Changing a nanobody's side chains against an SH3b domain-containing protein

The target is an SH3b domain-containing protein from Alphaproteobacteria.

Target sequence: MRRLFATLLAVITLAPQTGHATADGPDAWRVTGVASDDVLNVRVGPGTAYFVIDALPHDARGVQMDICVPTVTRDQYFALGPADQAALNAYTPWCLVEWQGVQRGWVNRRFLTEDMD

Starting nanobody, numbered sequentially along the chain: EVQLVESGGGLVQPGGSLRLSCTASGMISSDSDMGWYRQAPGNQRELAATINDIGYTNYADSVKGRFTISRDKNTVYLQMNSLKPEDTAVYYCHLVDFLTRRGKDQYWGQGTQVTVSS

This is the structural model for those sequences.
Amino acid sequence: MRRLFATLLAVITLAPQTGHATADGPDAWRVTGVASDDVLNVRVGPGTAYFVIDALPHDARGVQMDICVPTVTRDQYFALGPADQAALNAYTPWCLVEWQGVQRGWVNRRFLTEDMD
Amino acid sequence: EVQLVESGGGLVQPGGSLRLSCTASGMISSDSDMGWYRQAPGNQRELAATINDIGYTNYADSVKGRFTISRDKNTVYLQMNSLKPEDTAVYYCHLVDFLTRRGKDQYWGQGTQVTVSS
């Protein structure tokens, strides 16, 4: 690429905005999509086949997610055929959570959202 | 690697409308939250709207009824109606990928300026 030798280069270019990645997810989560007279069920395992052991309030904040399932590496994902990729994406995701410094159990990930305030 | 490309910001008068868009490249699954955060000068970044892979939305109280988030696979939109001067901020596209990590893979756009001024 040719170098510009001008001592004063004031070129304003409109470049496409680019995203960037971070290794860290949100610090905390909150319950969403639960009516004010209802609760988020906490189960002994990742799925509705596992019985309910606890509950989070509909407006719980400061929820910590420890692990969510299903999960794969990017290499494992690309080794799957299309049917297996589709099946993987169809599972309901469940996460093991802590709240108020105590491990509570498994909740449906889709009822958690970012706790940014 | 996931990258987010934003467009649609600009200068509008109060009561006007803007539509933001953001496309994620390099995603491998639909199990993700996408959304828009905003940061006004001197303030902390705050949630404006999020949408998950099955269409559950979440809105900040300050934008409910005026903003609508929607999603088509890896592209998220924010329709912003009845804009007010207090909506002036840099709007950041945000994505959380849940399939490959326990919500630890989070990505931000570089931001797009929205200015509402008479």
């Amino acid at each position: 690429m040719r170098r510009l030798f001008a001592t004063l280069l004031a070129v304003i270019t409109l470049a496409p905005q680019t995203g960037h990645a971070t290794a860290d997810g949100p610090d905390a989560w909150r319950v969403t999509g639960v009516a004010s007279d209802d609760v988020l069920n906490v189960r002994v395992g990742p799925g509705t086949a596992y019985f309910v052991i606890d509950a989070l309030p509909h407006d719980a904040r400061g929820v910590q997610m420890d692990i969510c399932v299903p999960t794969v590496t990017r290499d494992q994902y690309f080794a799957l055929g299309p049917a297996d990729q589709a099946a993987l994406n169809a599972y309901t995701p469940w996460c093991l959570v802590e709240w108020q410094g105590v491990q509570r159990g498994w909740v449906n990930r889709r009822f958690l959202t970012e706790d940014m305030d | 690697e996931v990258q987010l490309v934003e467009s649609g910001g600009g200068l509008v008068q109060p009561g006007g409308s803007l539509r933001l868009s953001c496309t994620a490249s390099g995603m491998i699954s639909s199990d993700s939250d996408m959304g828009w955060y905003r940061q006004a000068p001197g303030n902390q970044r705050e949630l404006a709207a999020t949408i998950n892979d099955i269409g559950y939305t979440n809105y900040a109280d300050s934008v409910k009824g005026r903003f609508t988030i929607s999603r088509d696979k890896n592209t998220v939109y924010l329709q912003m109606n009845s804009l007010k001067p207090e909506d002036t901020a840099v709007y950041y596209c945000h994505l959380v990928d849940f399939l490959t990590r326990r919500g630890k893979d989070q990505y931000w756009g570089q931001g797009t300026q929205v200015t509402v001024s008479s």

Every structure and outcome here is a computed prediction, not a laboratory measurement.

Trial 1 makes the replacements N58I/V96G, and predicted affinity decreases sharply. In the parent, meaning the best design so far, Asn58 of CDR2 hydrogen-bonds to target Arg30 and rests against target Thr113, while Val96 of CDR3 grazes the surface. Isoleucine cannot form that bond, and glycine loosens the backbone. Either could matter, but the variant cannot be placed reliably.

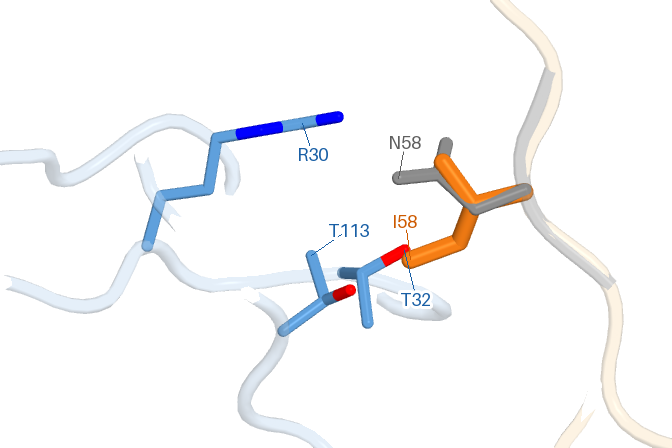
N58I on the parent's pose, with the old side chain gray, the new one orange and target Arg30, Thr32 and Thr113 blue. Throughout, dashed lines are the polar contacts of just the one model drawn; a bond that most other predictions lack is treated as absent in the text.

Trial 2, Y56F/R102W/Q106Y, ranks better and becomes the parent. In CDR3, Tyr106 lies against target Gly25, Pro26 and Trp29, a broader patch than glutamine covered, and its backbone bonds to that of target Thr22. Phe56 and Trp102 touch the target more lightly than their predecessors. The ring at 106 is thus a plausible source of the gain, though it is not tested alone.

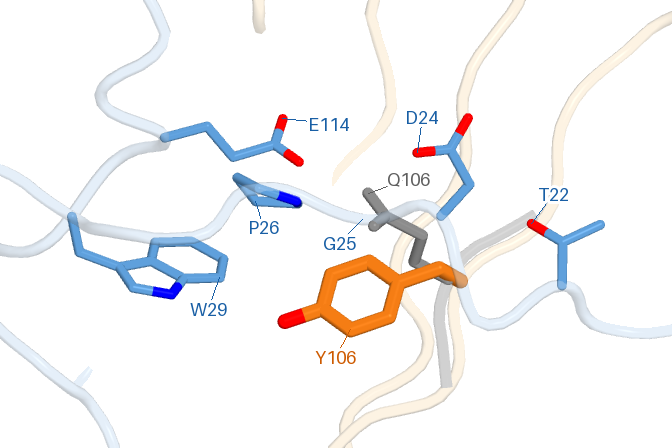
Q106Y beside target Thr22, Gly25, Pro26 and Trp29.

Trial 3 puts T50L/I54L into CDR2 and scores level with the parent, which stays. Leu50 lacks the hydroxyl that bonded to target Thr113, while Leu54 leans on target Arg110 as isoleucine did. Neighboring binder residues gain contacts with that arginine but lose a salt bridge to target Arg109, so the changes may cancel.

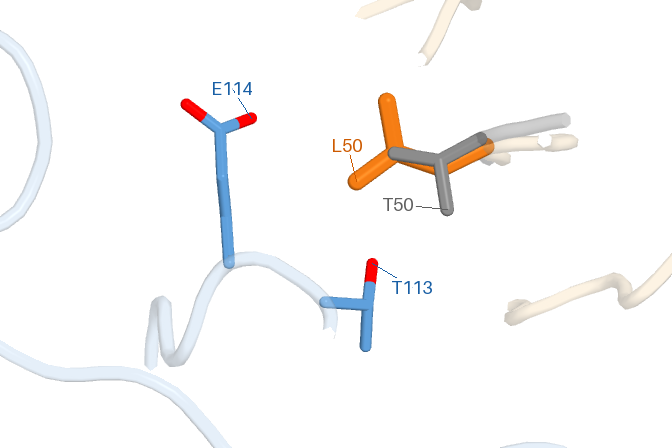
T50L beside target Thr113 and Glu114.

Trial 4, I28F/D53L/F98Y, gives a poorer predicted binder. Leucine removes the charge with which Asp53 pairs with target Arg109 and Arg110, and the other replacements enlarge side chains near target Tyr77 and Trp29. Lost charge pairing is a reasonable suspect, but no dependable pose is available to support it.

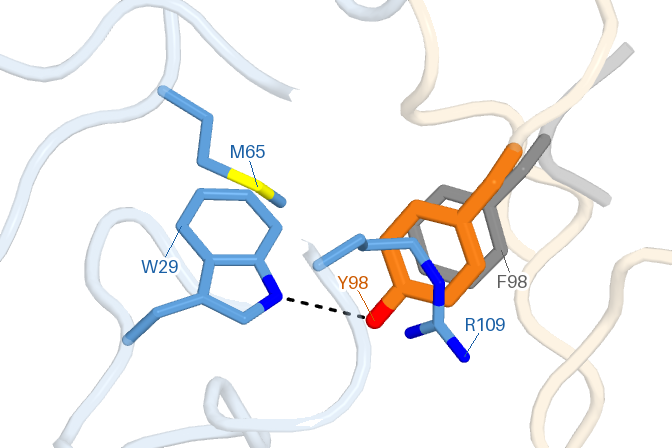
F98Y among target Trp29, Met65 and Arg109.

In trial 5, Y106R alone is predicted to boost binding and is carried forward. Arg106 gives up the ring's contact with target Trp29, stays against target Gly25 and Pro26, and adds a salt bridge to target Glu114. Arginine seems to suit this spot because its long stem can pack while its charged tip reaches the acid.

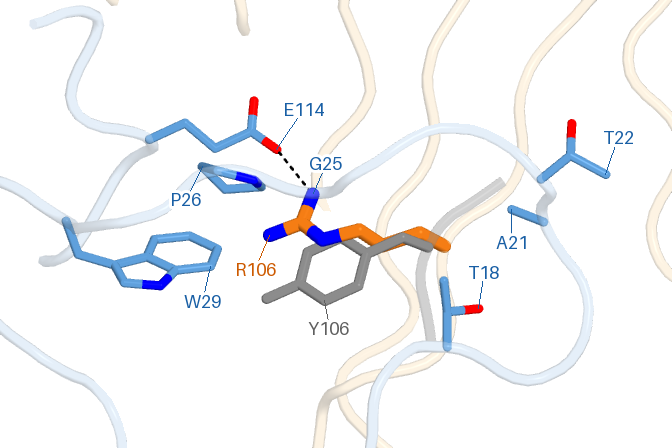
Y106R with target Gly25, Pro26, Trp29 and Glu114.

Trial 6 introduces D97W/T100N/W102S into CDR3 and scores below the parent. Trp97 finds target Tyr77 and Phe78, and position 100 remains peripheral. Ser102 bonds to the backbone of target Asp66 but gives up tryptophan's contacts with target Ile67, Cys68 and Thr71. The binder shifts, and the new aromatic packing apparently does not make up for the rearrangement.

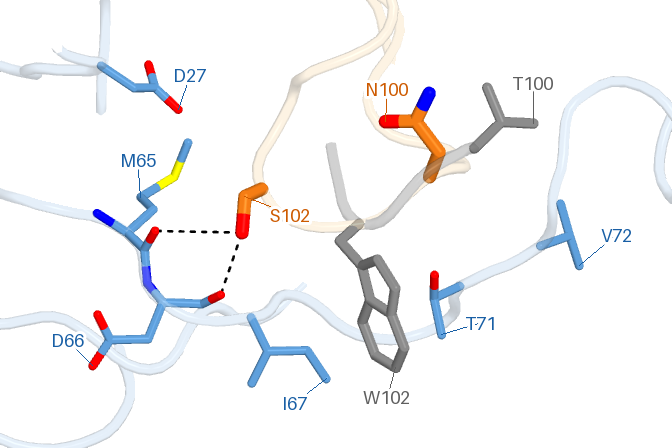
W102S/T100N near target Asp66, Ile67 and Thr71, with the parent laid onto the new pose.

With S30I/L99A/R106E in trial 7, predicted affinity decreases greatly. Ile30 lacks the hydroxyl that bonded to target Asn89, and Ala99 is too short to match leucine's packing against target Pro70, Val72, Tyr77 and Leu88. Glu106 reverses the charge facing target Glu114. Each change could hurt, and no trustworthy pose emerges.

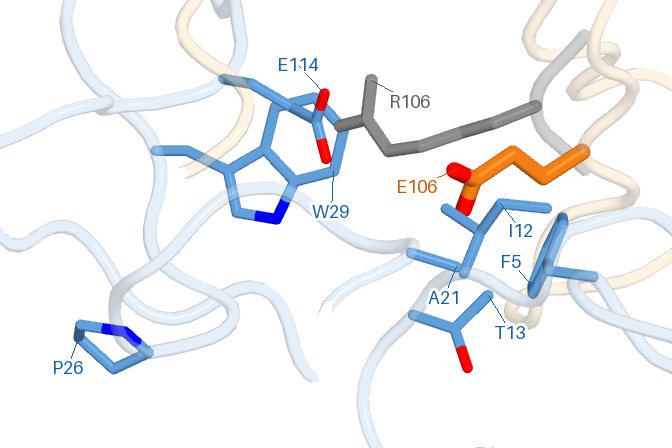
R106E with target Pro26, Trp29 and Glu114.

Trial 8, N52R/V96S/R106Y, ranks far worse. Returning to Tyr106 removes the salt bridge to target Glu114, undoing trial 5. In addition, a long arginine displaces Asn52, which bonded to the backbone of target Arg110, and position 96 turns polar. The variant's placement is too uncertain to show what these side chains do.

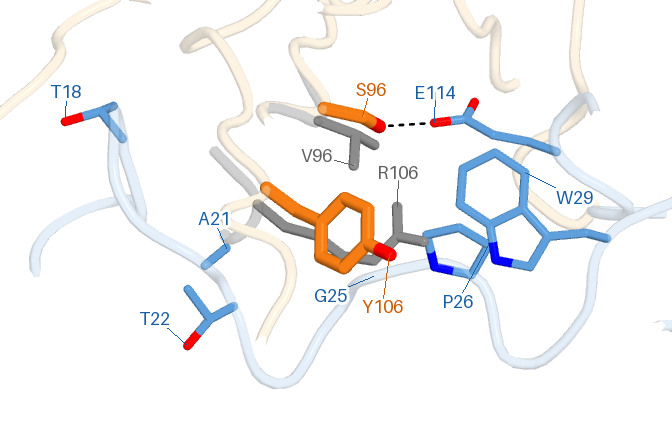
R106Y/V96S near target Pro26, Trp29 and Glu114.

Trial 9 combines S29G/N52Y/R101H and yields a much poorer predicted binder. Positions 29 and 101 had little contact to lose. Tyr52 bonds to the backbones of target Arg110 and Leu112, but nearby Asp53 loses its salt bridge to target Arg110, and Phe56 leaves target Phe111. The larger ring may gain its contacts at the expense of its CDR2 neighbors.

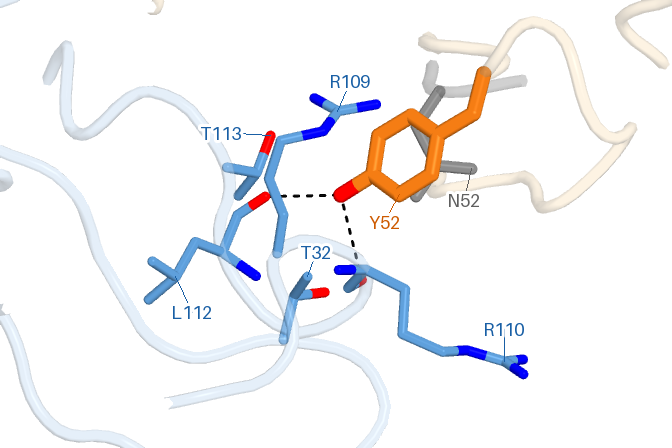
N52Y beside target Arg109, Arg110 and Leu112.

Trial 10 tests K104Y in CDR3, which is predicted to diminish binding. Lys104 hydrogen-bonds to the backbones of target Met65 and Asp66, whereas tyrosine finds no lasting partner. The binder moves, and Leu99 loses its backbone bond to target Thr71. A bulky ring may be hard to accommodate at this point in the loop.

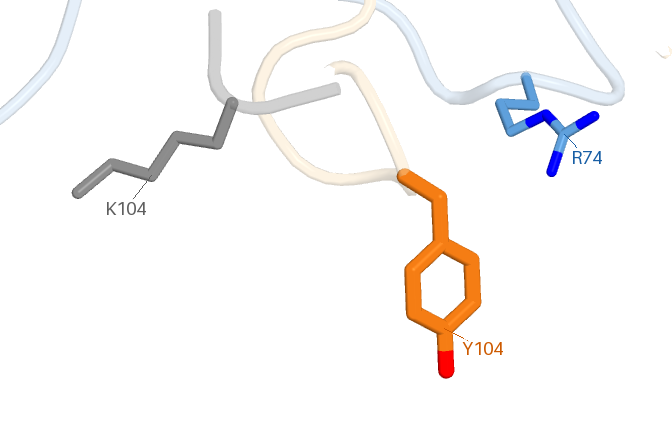
K104Y and target Arg74, with the parent laid onto the new pose.

Trial 11, G103R, also scores below the parent. Gly103 just brushes target Met65 and Cys68, and arginine makes no steady contact, while binder Tyr37 and Asn58 lose touch with target Glu114. CDR3 may need glycine's small size or backbone freedom here.

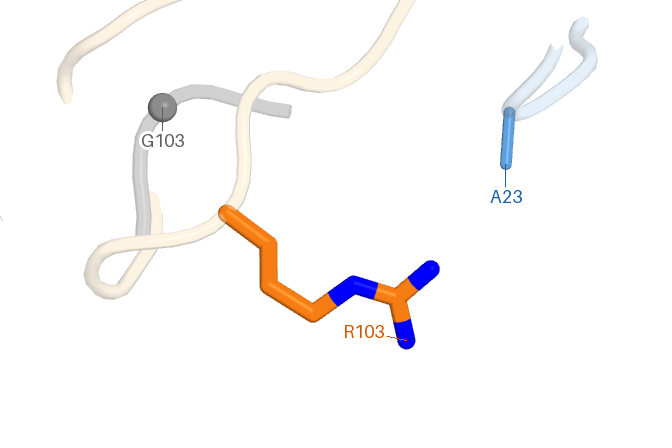
G103R and target Ala23, with the parent laid onto the new pose.

Trial 12 pairs F98Y/K104G, and predicted affinity increases, making this the new parent. Tyr98 keeps the packing against target Met65 and Arg109 and now hydrogen-bonds to target Trp29. Gly104 gives up lysine's bonds, so those are evidently dispensable. The pose adjusts, and Asp31 of CDR1 gains a salt bridge to target Arg110, although Asn58 loses contacts. Neither replacement can take sole credit, but F98Y, discarded with its companions in trial 4, fits this combination.

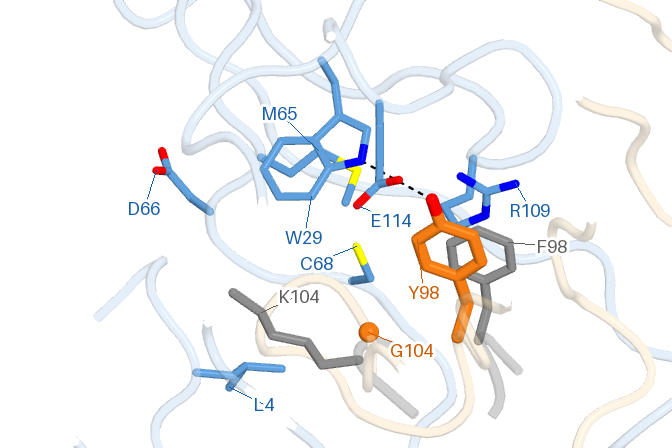
F98Y/K104G with target Trp29, Met65, Asp66 and Arg109.

Trial 13, I28Y in CDR1, leaves predicted affinity about unchanged and is not kept. Ile28 nestles against target Arg74, Tyr77 and Phe78 on a helix, while tyrosine has no persistent contact. The lost contacts do not explain the even result; perhaps this patch contributes little.

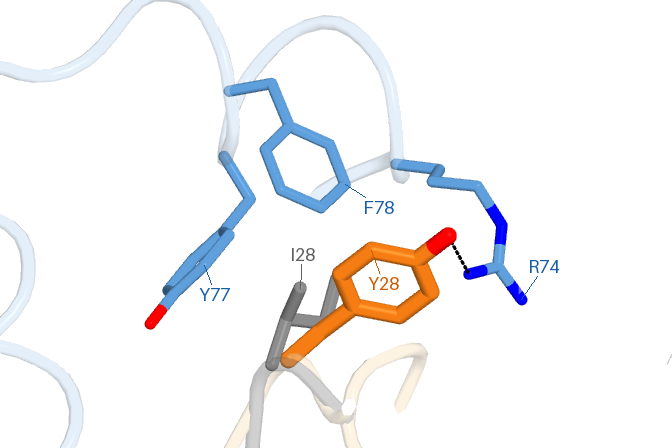
I28Y near target Arg74, Tyr77 and Phe78.

In trial 14, G104W/R106S scores far below the parent. Trp104 gains packing against target Trp29 and Met65. Ser106, however, only skims target Asp24 and Gly25, where arginine stretched across target Gly25, Pro26 and Trp29 and paired with Glu114. The pose shifts, and the added ring seems no substitute for that network.

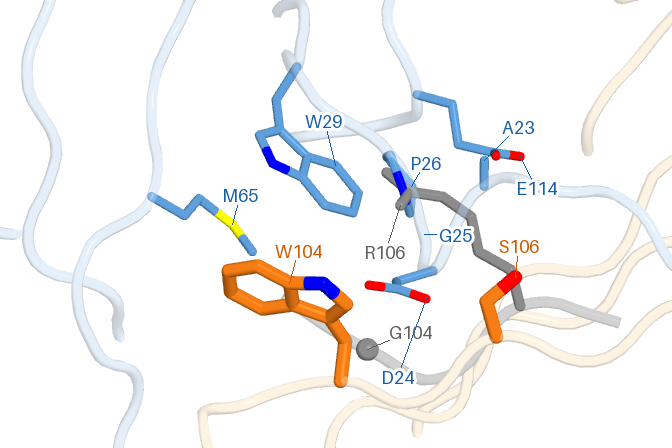
R106S/G104W with target Gly25, Trp29, Met65 and Glu114.

Trial 15 makes R101L in CDR3 and ranks alongside the parent, which is retained. Arginine's contact with target Ile67 is exchanged for packing and a backbone hydrogen bond with target Thr71. The even trade suggests that position 101 does not need a positive charge.

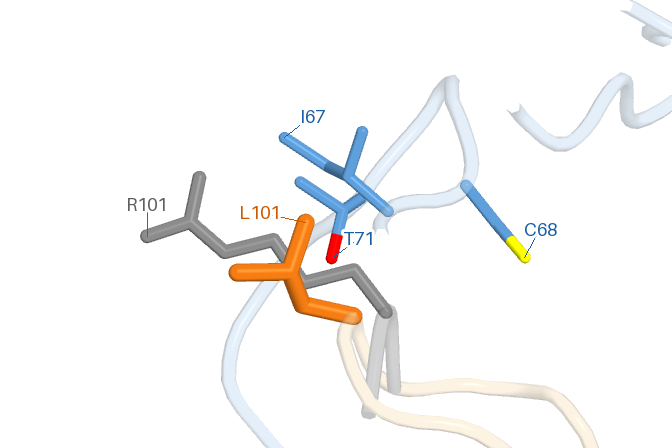
R101L beside target Ile67, Cys68 and Thr71.

Trial 16, the single replacement D31Y, is predicted to diminish binding greatly. Asp31 forms salt bridges with target Arg109 and Arg110. Tyrosine keeps contact with target Pro93 and reaches target Asn89 and Tyr91, but it leaves the arginines and the binder shifts. With nothing else replaced, this is good evidence that the site favors a small acid over a large neutral ring.

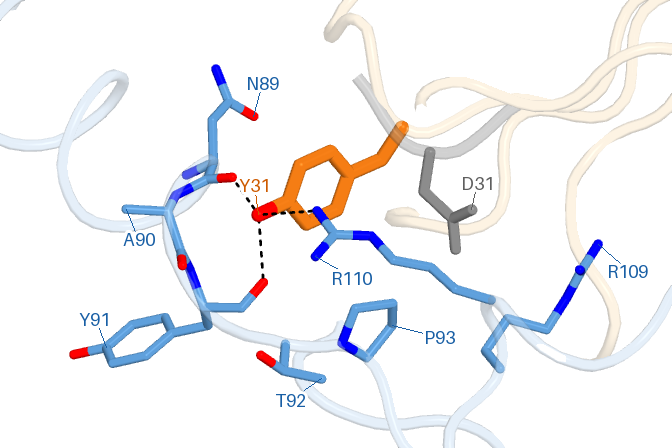
D31Y among target Asn89, Tyr91, Pro93, Arg109 and Arg110.

Trial 17 applies W102R/R106E and ranks far worse. Glu106 retains none of arginine's contacts, plausibly because target Glu114 repels it. The binder adopts a different pose, in which Arg102 meets target Asp37 and Asp38, whereas Trp102 has no stable partner in the parent. A new salt bridge can therefore accompany a much poorer prediction.

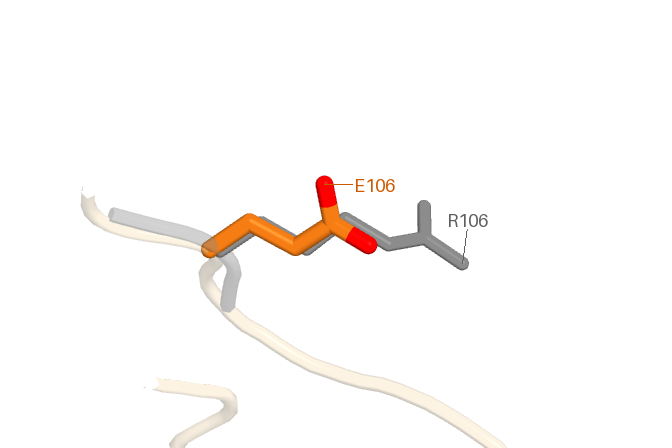
R106E with the parent laid onto the new pose and no target residue close enough to draw.

Trial 18, Y98G/R106E, is a much poorer predicted binder. Glycine removes the ring that sits among target Trp29, Met65 and Arg109, and glutamate again replaces the partner of target Glu114 with a like charge. No reliable pose results, probably because CDR3 loses its main footholds.

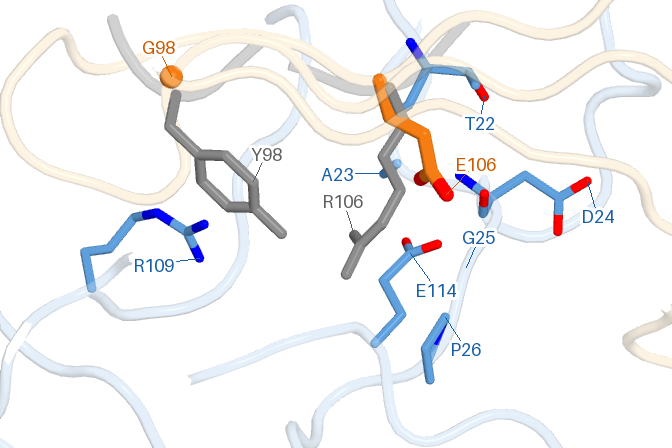
R106E/Y98G on the parent's pose, near target Pro26, Arg109 and Glu114.

Trial 19 brings in D53Y/N58S/L99V, and predicted affinity decreases steeply. Tyr53 rests on target Arg109 and Arg110 but cannot form aspartate's salt bridge. Ser58 loses the hydrogen bond to target Thr32, and the shorter Val99 keeps target Tyr77 while leaving Thr71, Val72 and Arg74. As the pose shifts, binder Asp31 also parts from target Arg110. The cost cannot be assigned to any one replacement.

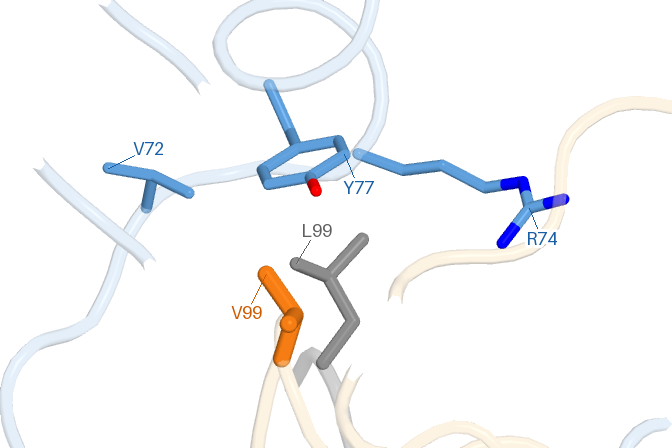
L99V beside target Val72, Arg74 and Tyr77.

The best design overall comes from trial 12 and carries Y56F/F98Y/R102W/K104G/Q106R. It ranks far better than the starting nanobody, and its interface is predicted with moderate confidence.

Final sequence: EVQLVESGGGLVQPGGSLRLSCTASGMISSDSDMGWYRQAPGNQRELAATINDIGFTNYADSVKGRFTISRDKNTVYLQMNSLKPEDTAVYYCHLVDYLTRWGGDRYWGQGTQVTVSS

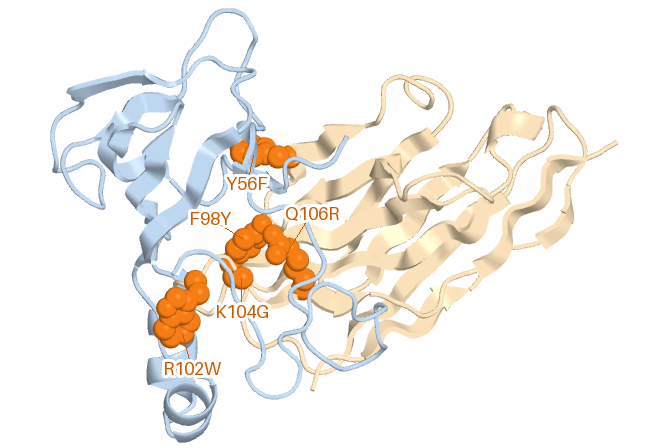
The final complex, with the target pale blue, the binder pale orange and side chains that differ from the start as orange spheres.

Above all, the predictions favor a binder that complements the target's charges. Single replacements support Asp31 facing target Arg109 and Arg110, and Arg106 lying along target Gly25 and Pro26 to reach Glu114. Evidence from combined replacements is less direct, but points to an acid at binder position 53, asparagines at 52 and 58 for hydrogen bonding, an aromatic ring at 98 beside target Trp29, and leucine at 99 against target Val72 and Tyr77. Tyr98 does well together with Gly104, and glycine is preferred to arginine at 103.

Binder positions 28, 50, 54 and 101 tolerate the replacements tried without improving. The predictions argue against a ring in place of Asp31 or a bulky aromatic at 104, and every combination with glutamate or serine at 106 fares badly. They also caution against large side chains that win new contacts while existing salt bridges are lost.